Engineer: The target is a Syntaxin N-terminal domain-containing protein from commelinids.

Target sequence: MKEYNEASKLADDISSMIVDRGSLPQSGPEIMRHTSAIRRKITILGTRLDSLEALLSKIPPKSITDKELHKRQDTLSNLKSKAKQMAASFNMSNFANRAYL

Starting nanobody, numbered sequentially like the target: EVQLVESGGGLVQTGGSLRLSCTASGSILRFLAMGWYRQVPGTQYELVAGITRNGNIMYEDSVKGRFTISRDNAKNTLYLQMNSLKPEDTGMYYCAGLYIVNGSISWGQGTQVTVSS

A model of the two together, with the target as the first chain:
Amino acid sequence: MKEYNEASKLADDISSMIVDRGSLPQSGPEIMRHTSAIRRKITILGTRLDSLEALLSKIPPKSITDKELHKRQDTLSNLKSKAKQMAASFNMSNFANRAYL
Amino acid sequence: EVQLVESGGGLVQTGGSLRLSCTASGSILRFLAMGWYRQVPGTQYELVAGITRNGNIMYEDSVKGRFTISRDNAKNTLYLQMNSLKPEDTGMYYCAGLYIVNGSISWGQGTQVTVSS
């Protein structure tokens, strides 16, 4: 499903940006813009996953095989778990960076 | 990769205490910060206590005065002393470490804490 692939790509992008933040100056406009961009993308990903969950619950039973339904459910579950872990990693990074100031 | 293994969870009555331990397979000095997260099902992971390599500590407001984070660098172990436990403290508790090198986070498998009324 194209929308699931787009959500997965966004999750990968967020993961890369969190890693890249460690190579930026600890303060100043560059890390502030980068941090804001990460926060916005996490919010967008959460909204997209909520939308996908809602759409999945509305699929008529006759319009999808059990195998395809389970595949989408598993993909969504994995993306939601990854999104929660990325948000947690971002949260600890913010704590660690403030402690150096 | 440093592996983290939690222990010390369990069932306890309101007002009780538990001590969580997190043993690392290597030096915890590789982490910029370590912490304890908890998850209530269906919610995001909440950082309840954290400690930086320099010894700076944070607590989530609802656990201040009741929980104490500490570490033993020689044993590569992180601790969470949990006193005056409430049913609201029920959840899966995870040890986590934020690597200095690339800013990635290593997670333990979690230990269940259940506080009955």

Analyst: Every structure and binding effect discussed here is a computational prediction, not a measurement.

Engineer: The first trial changes the binder's glycine 35 to leucine, asparagine 54 to threonine and glycine 103 to isoleucine. Is the association predicted to become less stable?

Analyst: Yes, less stable. These positions originally graze the target's Met92, Tyr100 and Ser89, respectively. The variant has no reliable placement. Bulky side chains may not fit where the glycines sit, but no replacement can be blamed individually.

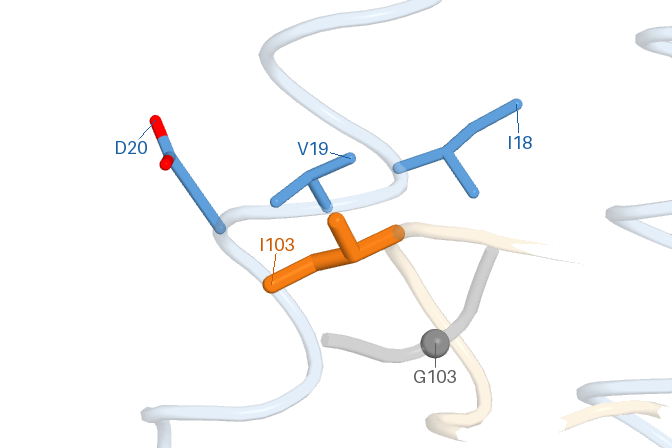
Glycine 103 to isoleucine, overlaid on the parent's pose near target Ile18, Val19 and Asp20, with old side chains gray, new ones orange and target residues blue. Only one of the repeated predictions is pictured each time, with dashes for its possible hydrogen bonds; some don't hold up in repeat predictions, and the text doesn't count them.

Engineer: Is binding predicted to improve with glycine 35 to phenylalanine, methionine 58 to leucine and alanine 96 to isoleucine?

Analyst: No, it gets worse. The binder's Gly35 and Ala96 skim target Met92, while its Met58 rests against target Phe95. The variant's position is uncertain; enlarging both small residues could crowd Met92.

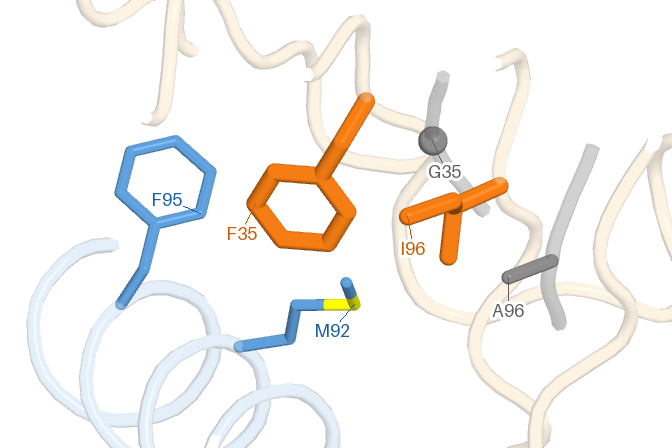
Glycine 35 to phenylalanine and alanine 96 to isoleucine, with target Met92 and Phe95.

Engineer: Do arginine 30 to isoleucine, asparagine 56 to arginine and glycine 103 to asparagine weaken or strengthen the modelled association?

Analyst: They strengthen it, and this becomes the parent. In CDR2, Asn56 hydrogen-bonds to the target's Ala99 backbone. The longer Arg56 instead bonds to the backbone of target Phe95 and Ala96 and lies against Phe95 and Arg98, despite sharing the latter's positive charge. In CDR3, Asn103 adds a backbone hydrogen bond to target Ser89. Position 30 has no lasting contact either way.

Elsewhere, binder Trp107 reaches target Lys84, while Leu32 loses target Tyr100 and Ile105 loses Met92. The new hydrogen bonds plausibly outweigh those losses.

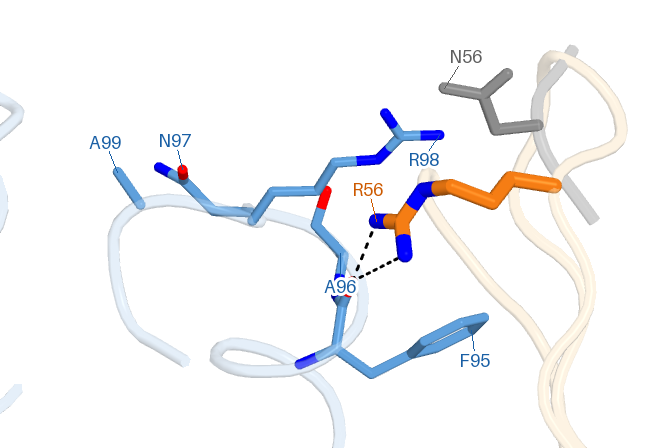
Asparagine 56 to arginine, with target Phe95 through Ala99.

Engineer: Choose one predicted label for arginine 56 to serine, leucine 98 to threonine and isoleucine 105 to valine: beneficial, detrimental or neutral.

Analyst: Strongly detrimental, with no dependable binding geometry. Serine probably cannot span Arg56's backbone bonds. The other replacements shrink CDR3 side chains that meet a target helix: Leu98 at Met92 and Ser93, and Ile105 at Ala88.

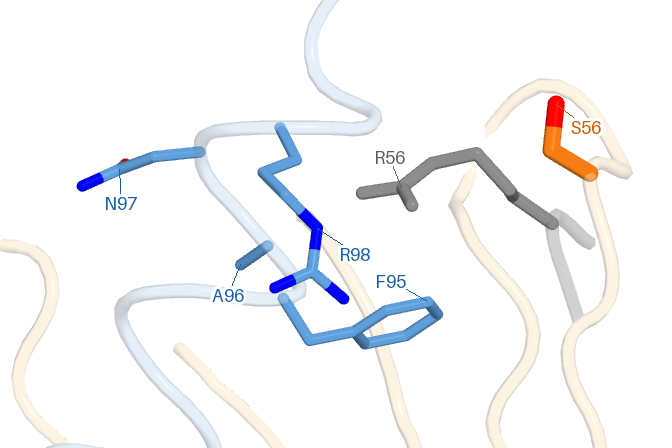
Arginine 56 to serine, with target Phe95 through Arg98.

Engineer: What do isoleucine 51 to leucine, arginine 56 to histidine and isoleucine 105 to alanine do to the complex's predicted strength?

Analyst: They weaken it. His56 trades arginine's contacts for packing and a backbone hydrogen bond at target Ala99, much like the original asparagine. Ala105 gives up target Ala88 and only brushes Ser89. Position 51 stays marginal to Phe95. Binder Trp107 gains target Gln85, apparently too little compensation.

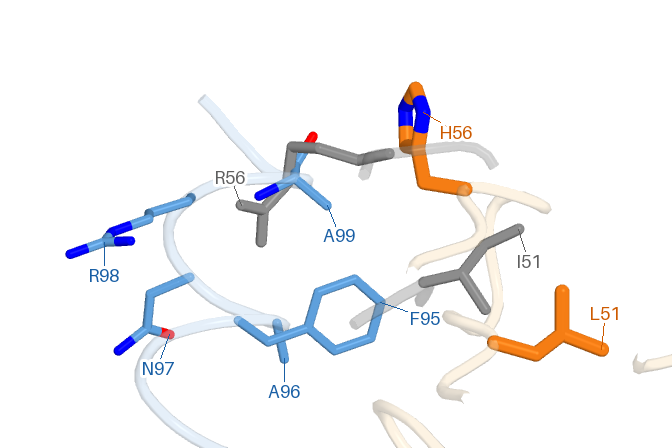
Arginine 56 to histidine and isoleucine 51 to leucine, with target Phe95 through Ala99.

Engineer: Do glycine 50 to phenylalanine and threonine 52 to leucine reduce predicted binding?

Analyst: Yes, greatly. Both CDR2 positions face target Phe95, Gly50 lightly and Thr52 more fully. The variant cannot be placed with confidence, perhaps because larger side chains take the space that ring needs.

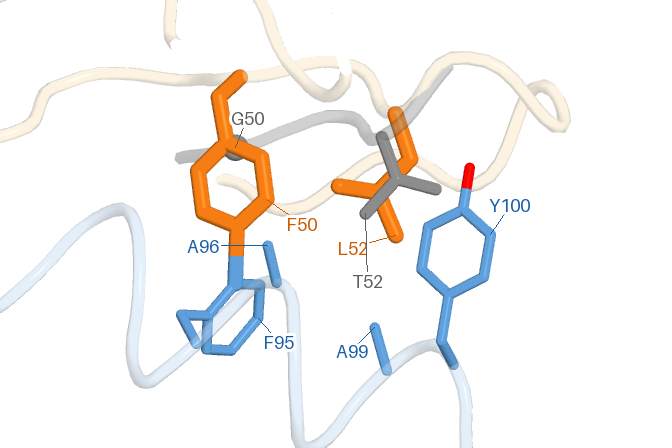
Threonine 52 to leucine and glycine 50 to phenylalanine, with target Phe95, Ala96, Ala99 and Tyr100.

Engineer: Do leucine 32 to phenylalanine, leucine 98 to valine and isoleucine 105 to valine destabilize the modelled association?

Analyst: Yes, it becomes less stable. In the parent, Leu32 in CDR1 meets target Ala96, Leu98 covers Met92 and Ser93, and Ile105 meets Ala88. No clear arrangement emerges afterward. The valines remain hydrophobic but may be too short.

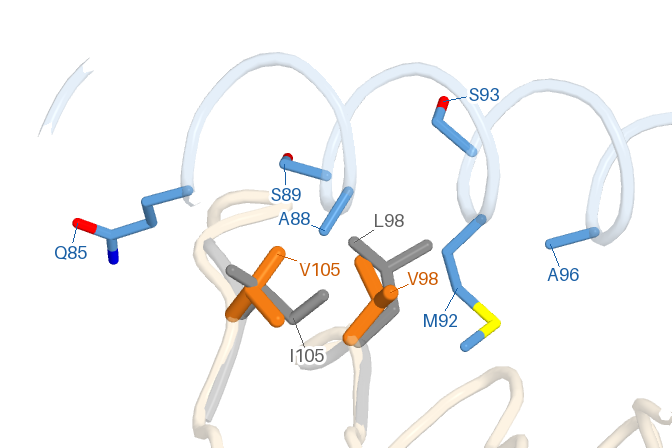
Isoleucine 105 to valine and leucine 98 to valine, overlaid on the parent's pose near target Ala88, Met92 and Ser93.

Engineer: Is the binder expected to bind better with glycine 50 to leucine, isoleucine 51 to aspartate and methionine 58 to glutamine?

Analyst: No, far worse, and its placement is unresolved. All three positions border target Phe95, with Met58 making the substantial contact. Leucine could crowd the ring, and aspartate puts a charge at a position that usually faces a nanobody's core.

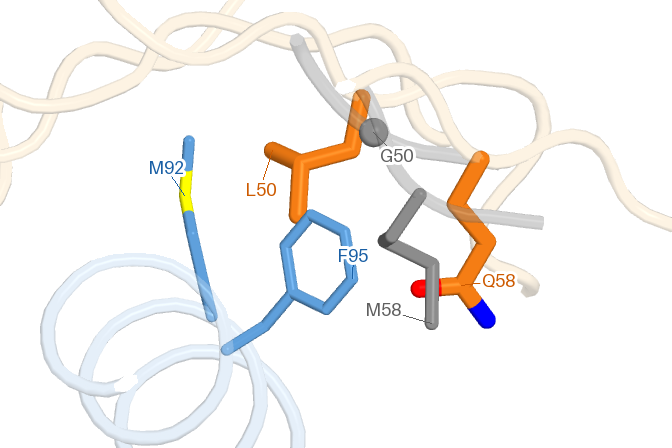
Glycine 50 to leucine and methionine 58 to glutamine, with target Met92 and Phe95.

Engineer: Do leucine 32 to valine and alanine 33 to arginine weaken or strengthen the predicted association?

Analyst: They weaken it sharply, leaving no trustworthy pose. Leu32 touches target Ala96, and Ala33 nestles against Met92 and Phe95. A long, charged arginine seems ill suited to that hydrophobic spot.

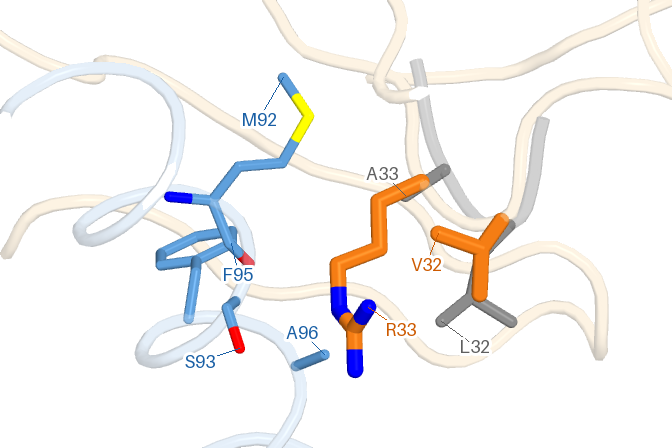
Alanine 33 to arginine and leucine 32 to valine, with target Met92, Ser93, Phe95 and Ala96.

Engineer: How do the predictions label alanine 33 to serine with arginine 56 to glycine: beneficial, detrimental or neutral?

Analyst: Highly detrimental. Serine brings a hydroxyl to Ala33's nonpolar contact with target Met92 and Phe95, while glycine removes the side chain that bonds to the target backbone. Either might explain why the binder finds no settled position.

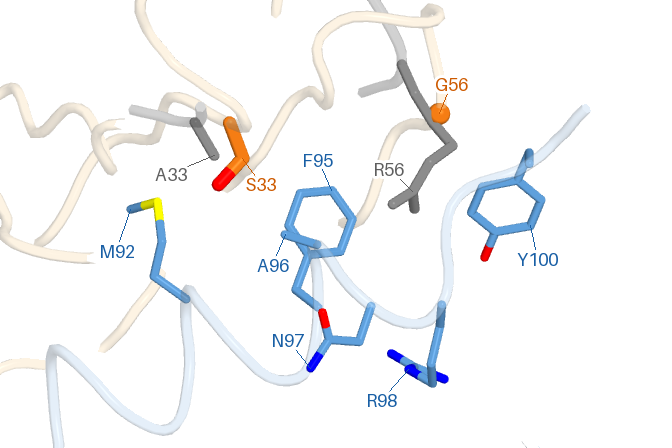
Arginine 56 to glycine and alanine 33 to serine, with target Met92, Phe95, Ala96 and Arg98.

Engineer: What do leucine 32 to alanine, glycine 50 to leucine and leucine 98 to isoleucine do to the modelled complex's strength?

Analyst: They weaken it greatly, and the geometry becomes unreliable. Alanine shortens the side chain meeting target Ala96, leucine adds bulk beside Phe95, and isoleucine shifts the branching over Met92 and Ser93. Their effects cannot be separated.

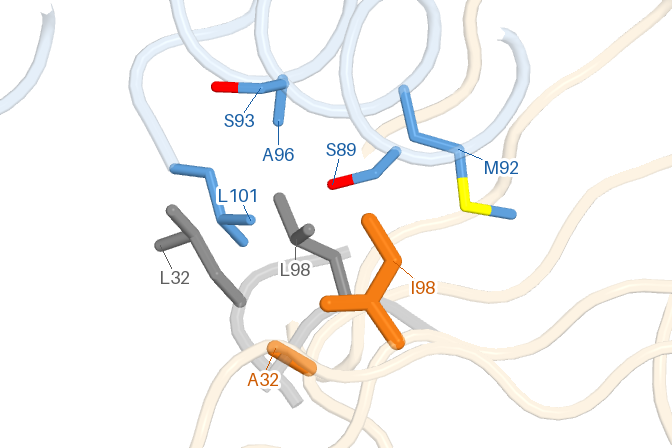
Leucine 98 to isoleucine and leucine 32 to alanine, with target Met92, Ser93 and Ala96.

Engineer: Do methionine 58 to phenylalanine, leucine 98 to histidine and isoleucine 105 to asparagine reduce computed binding?

Analyst: Yes, by a lot, with no convincing placement. A rigid ring replaces flexible Met58 beside target Phe95. Both CDR3 residues turn polar, probably a poor match for the nonpolar Met92 and Ala88 that their predecessors cover.

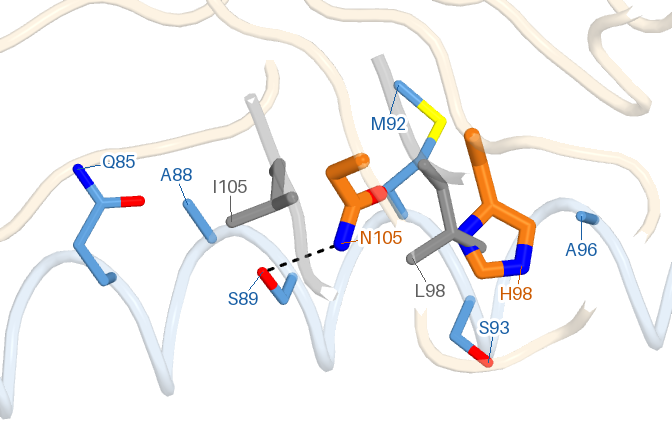
Leucine 98 to histidine and isoleucine 105 to asparagine, with target Ala88, Ser89, Met92 and Ser93.

Engineer: Do glycine 35 to aspartate and threonine 52 to proline make the predicted association less stable?

Analyst: Yes, much less, and the pose is in doubt. Gly35 lies at the edge of target Met92, where aspartate adds bulk and charge. Proline could distort CDR2 where Thr52 meets target Phe95.

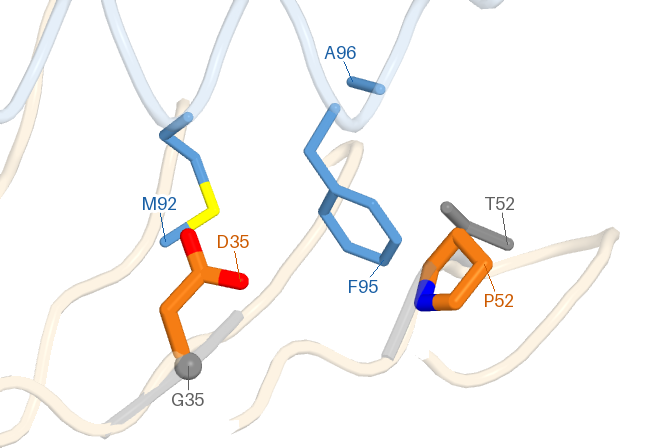
Threonine 52 to proline and glycine 35 to aspartate, overlaid on the parent's pose near target Met92, Phe95 and Ala96.

Engineer: Does the modelled binder bind better with methionine 58 to glycine and isoleucine 105 to leucine?

Analyst: Yes, better, so both carry into the new parent. Ile105 rests on target Ala88; Leu105 extends across Ala88, Ser89 and Met92. Gly58 keeps only a slight contact with Phe95. Binder Ala33 gains target Ala96, and framework Tyr45 and Leu47 gain Ala88 and Met92, respectively.

In exchange, Arg56 stops leaning on Phe95, Asn103 loses its Ser89 bond, and Trp107 leaves Lys84. The binder seems to resettle with broader hydrophobic contact along the helix, which either replacement could enable.

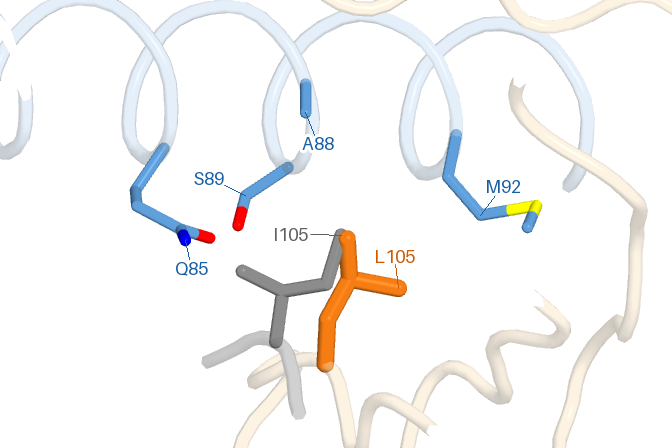
Isoleucine 105 to leucine, with target Gln85, Ala88, Ser89 and Met92.

Engineer: Do the binder's glycine 50 to serine and alanine 96 to glutamine weaken or strengthen the computed association?

Analyst: They weaken it severely, with no firm pose. The original residues skirt target Phe95 and Met92, respectively. Both replacements are larger, and may intrude on space those hydrophobic side chains need.

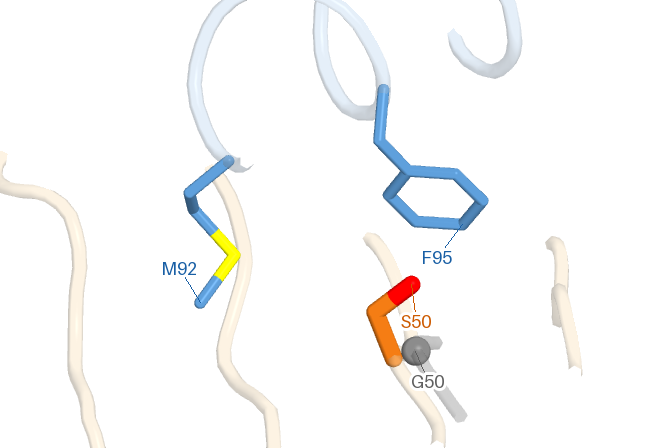
Glycine 50 to serine, with target Met92 and Phe95.

Engineer: Are leucine 98 to proline and leucine 105 to phenylalanine predicted to be beneficial, detrimental or neutral?

Analyst: Very detrimental. Together these leucines cover target Ala88, Ser89, Met92 and Ser93. The variant's placement is uncertain: proline may disturb the CDR3 backbone, and phenylalanine may be too bulky against the helix.

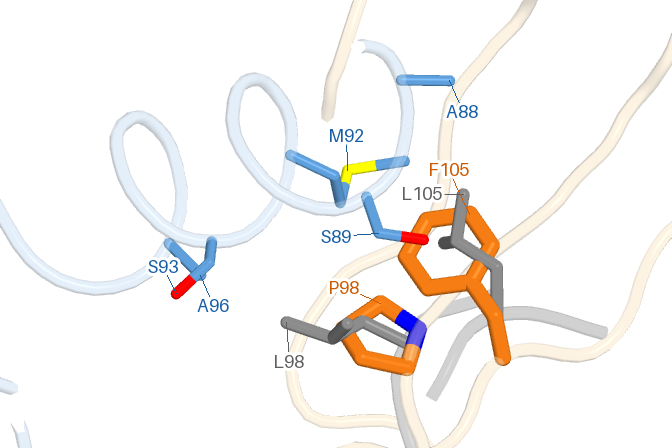
Leucine 105 to phenylalanine and leucine 98 to proline, overlaid on the parent's pose near target Ala88, Ser89, Met92 and Ser93.

Engineer: What do isoleucine 57 to leucine, isoleucine 100 to arginine and asparagine 102 to threonine do to predicted strength?

Analyst: They raise it, and this variant becomes the parent. Position 57 only grazes target Phe95 before and after, and binder positions 100 and 102 never hold a steady contact, so their own contacts don't explain the gain. Neighboring Asn103 acquires a hydrogen bond to target Ser93, possibly through a shift in CDR3.

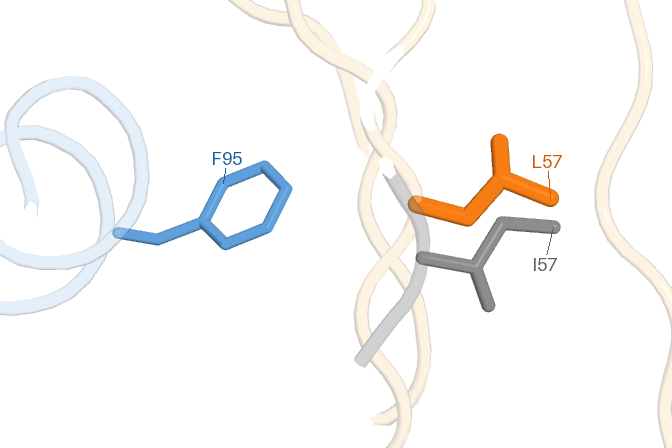
Isoleucine 57 to leucine, with target Phe95.

Engineer: Do glycine 35 to leucine and glycine 50 to alanine reduce modelled binding?

Analyst: Yes, heavily, leaving no credible arrangement. The glycines flank target Met92 and Phe95, respectively. Their light contacts may reflect needed clearance rather than room to fill.

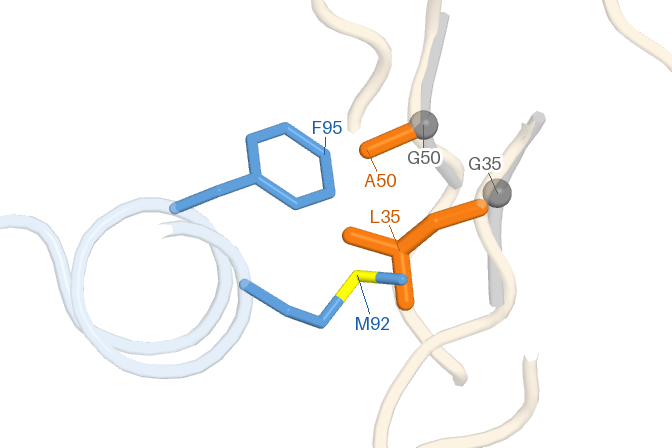
Glycine 50 to alanine and glycine 35 to leucine, overlaid on the parent's pose near target Met92 and Phe95.

Engineer: Do leucine 32 to histidine, glycine 50 to leucine and threonine 52 to serine make the computed association less stable?

Analyst: Yes, far less, and the binder's position is unclear. Leu32 has no persistent target contact in this parent. Leucine at 50 may crowd target Phe95, while serine removes a methyl group from Thr52, which sits against that ring.

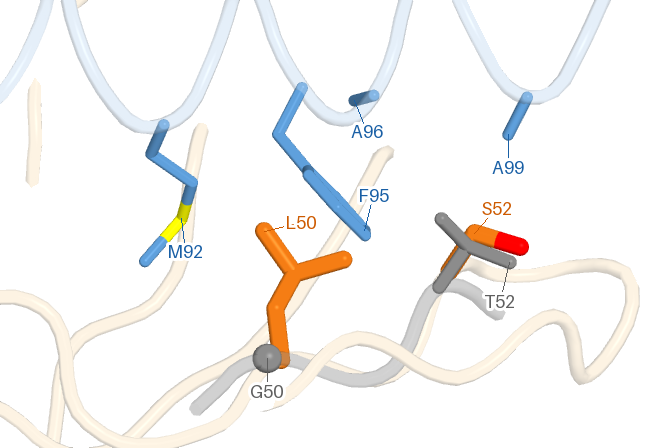
Glycine 50 to leucine and threonine 52 to serine, with target Met92, Phe95, Ala96 and Ala99.

Engineer: Which design comes out best overall?

Analyst: The current parent, carrying Ile30, Arg56, Leu57, Gly58, Arg100, Thr102, Asn103 and Leu105. It is predicted to bind far better than the start, with moderate confidence in its interface.

Final sequence: EVQLVESGGGLVQTGGSLRLSCTASGSILIFLAMGWYRQVPGTQYELVAGITRNGRLGYEDSVKGRFTISRDNAKNTLYLQMNSLKPEDTGMYYCAGLYRVTNSLSWGQGTQVTVSS

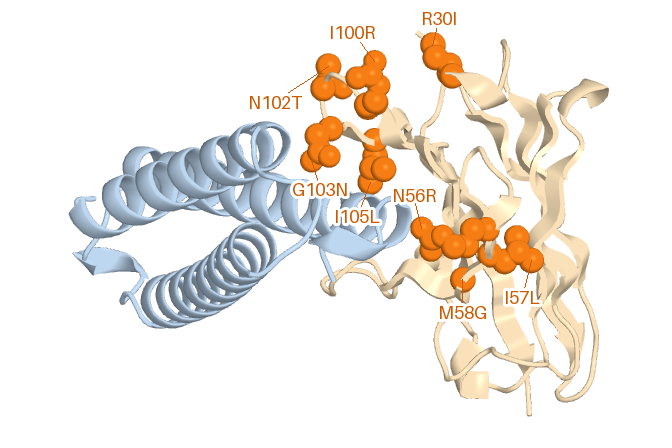
The final complex, with the target pale blue, the binder pale orange and side chains that differ from the start as orange spheres.

Engineer: What does this target want from a binder?

Analyst: The predictions favor close hydrophobic cover of its helical Ala88, Met92 and Phe95. On the binder, Leu98 and Leu105 lie along the helix, supported by framework Tyr37, Tyr45, Leu47 and Trp107. Small Ala33 fits against target Met92, Phe95 and Ala96, and compact Thr52 meets Phe95.

They also favor well-placed hydrogen bonds: binder Tyr37 to the target's Ala88 backbone, a long Arg56 to its Phe95 and Ala96 backbone, and Asn103, which also touches target Ile18, to Ser93.

They disfavor enlarging the binder's Gly35, Gly50 or Ala96, making Ala33 polar, shortening Arg56, replacing Thr52 or Leu98, and putting small, polar or aromatic residues at 105. Every trial combines replacements, so these preferences for individual positions remain inferences.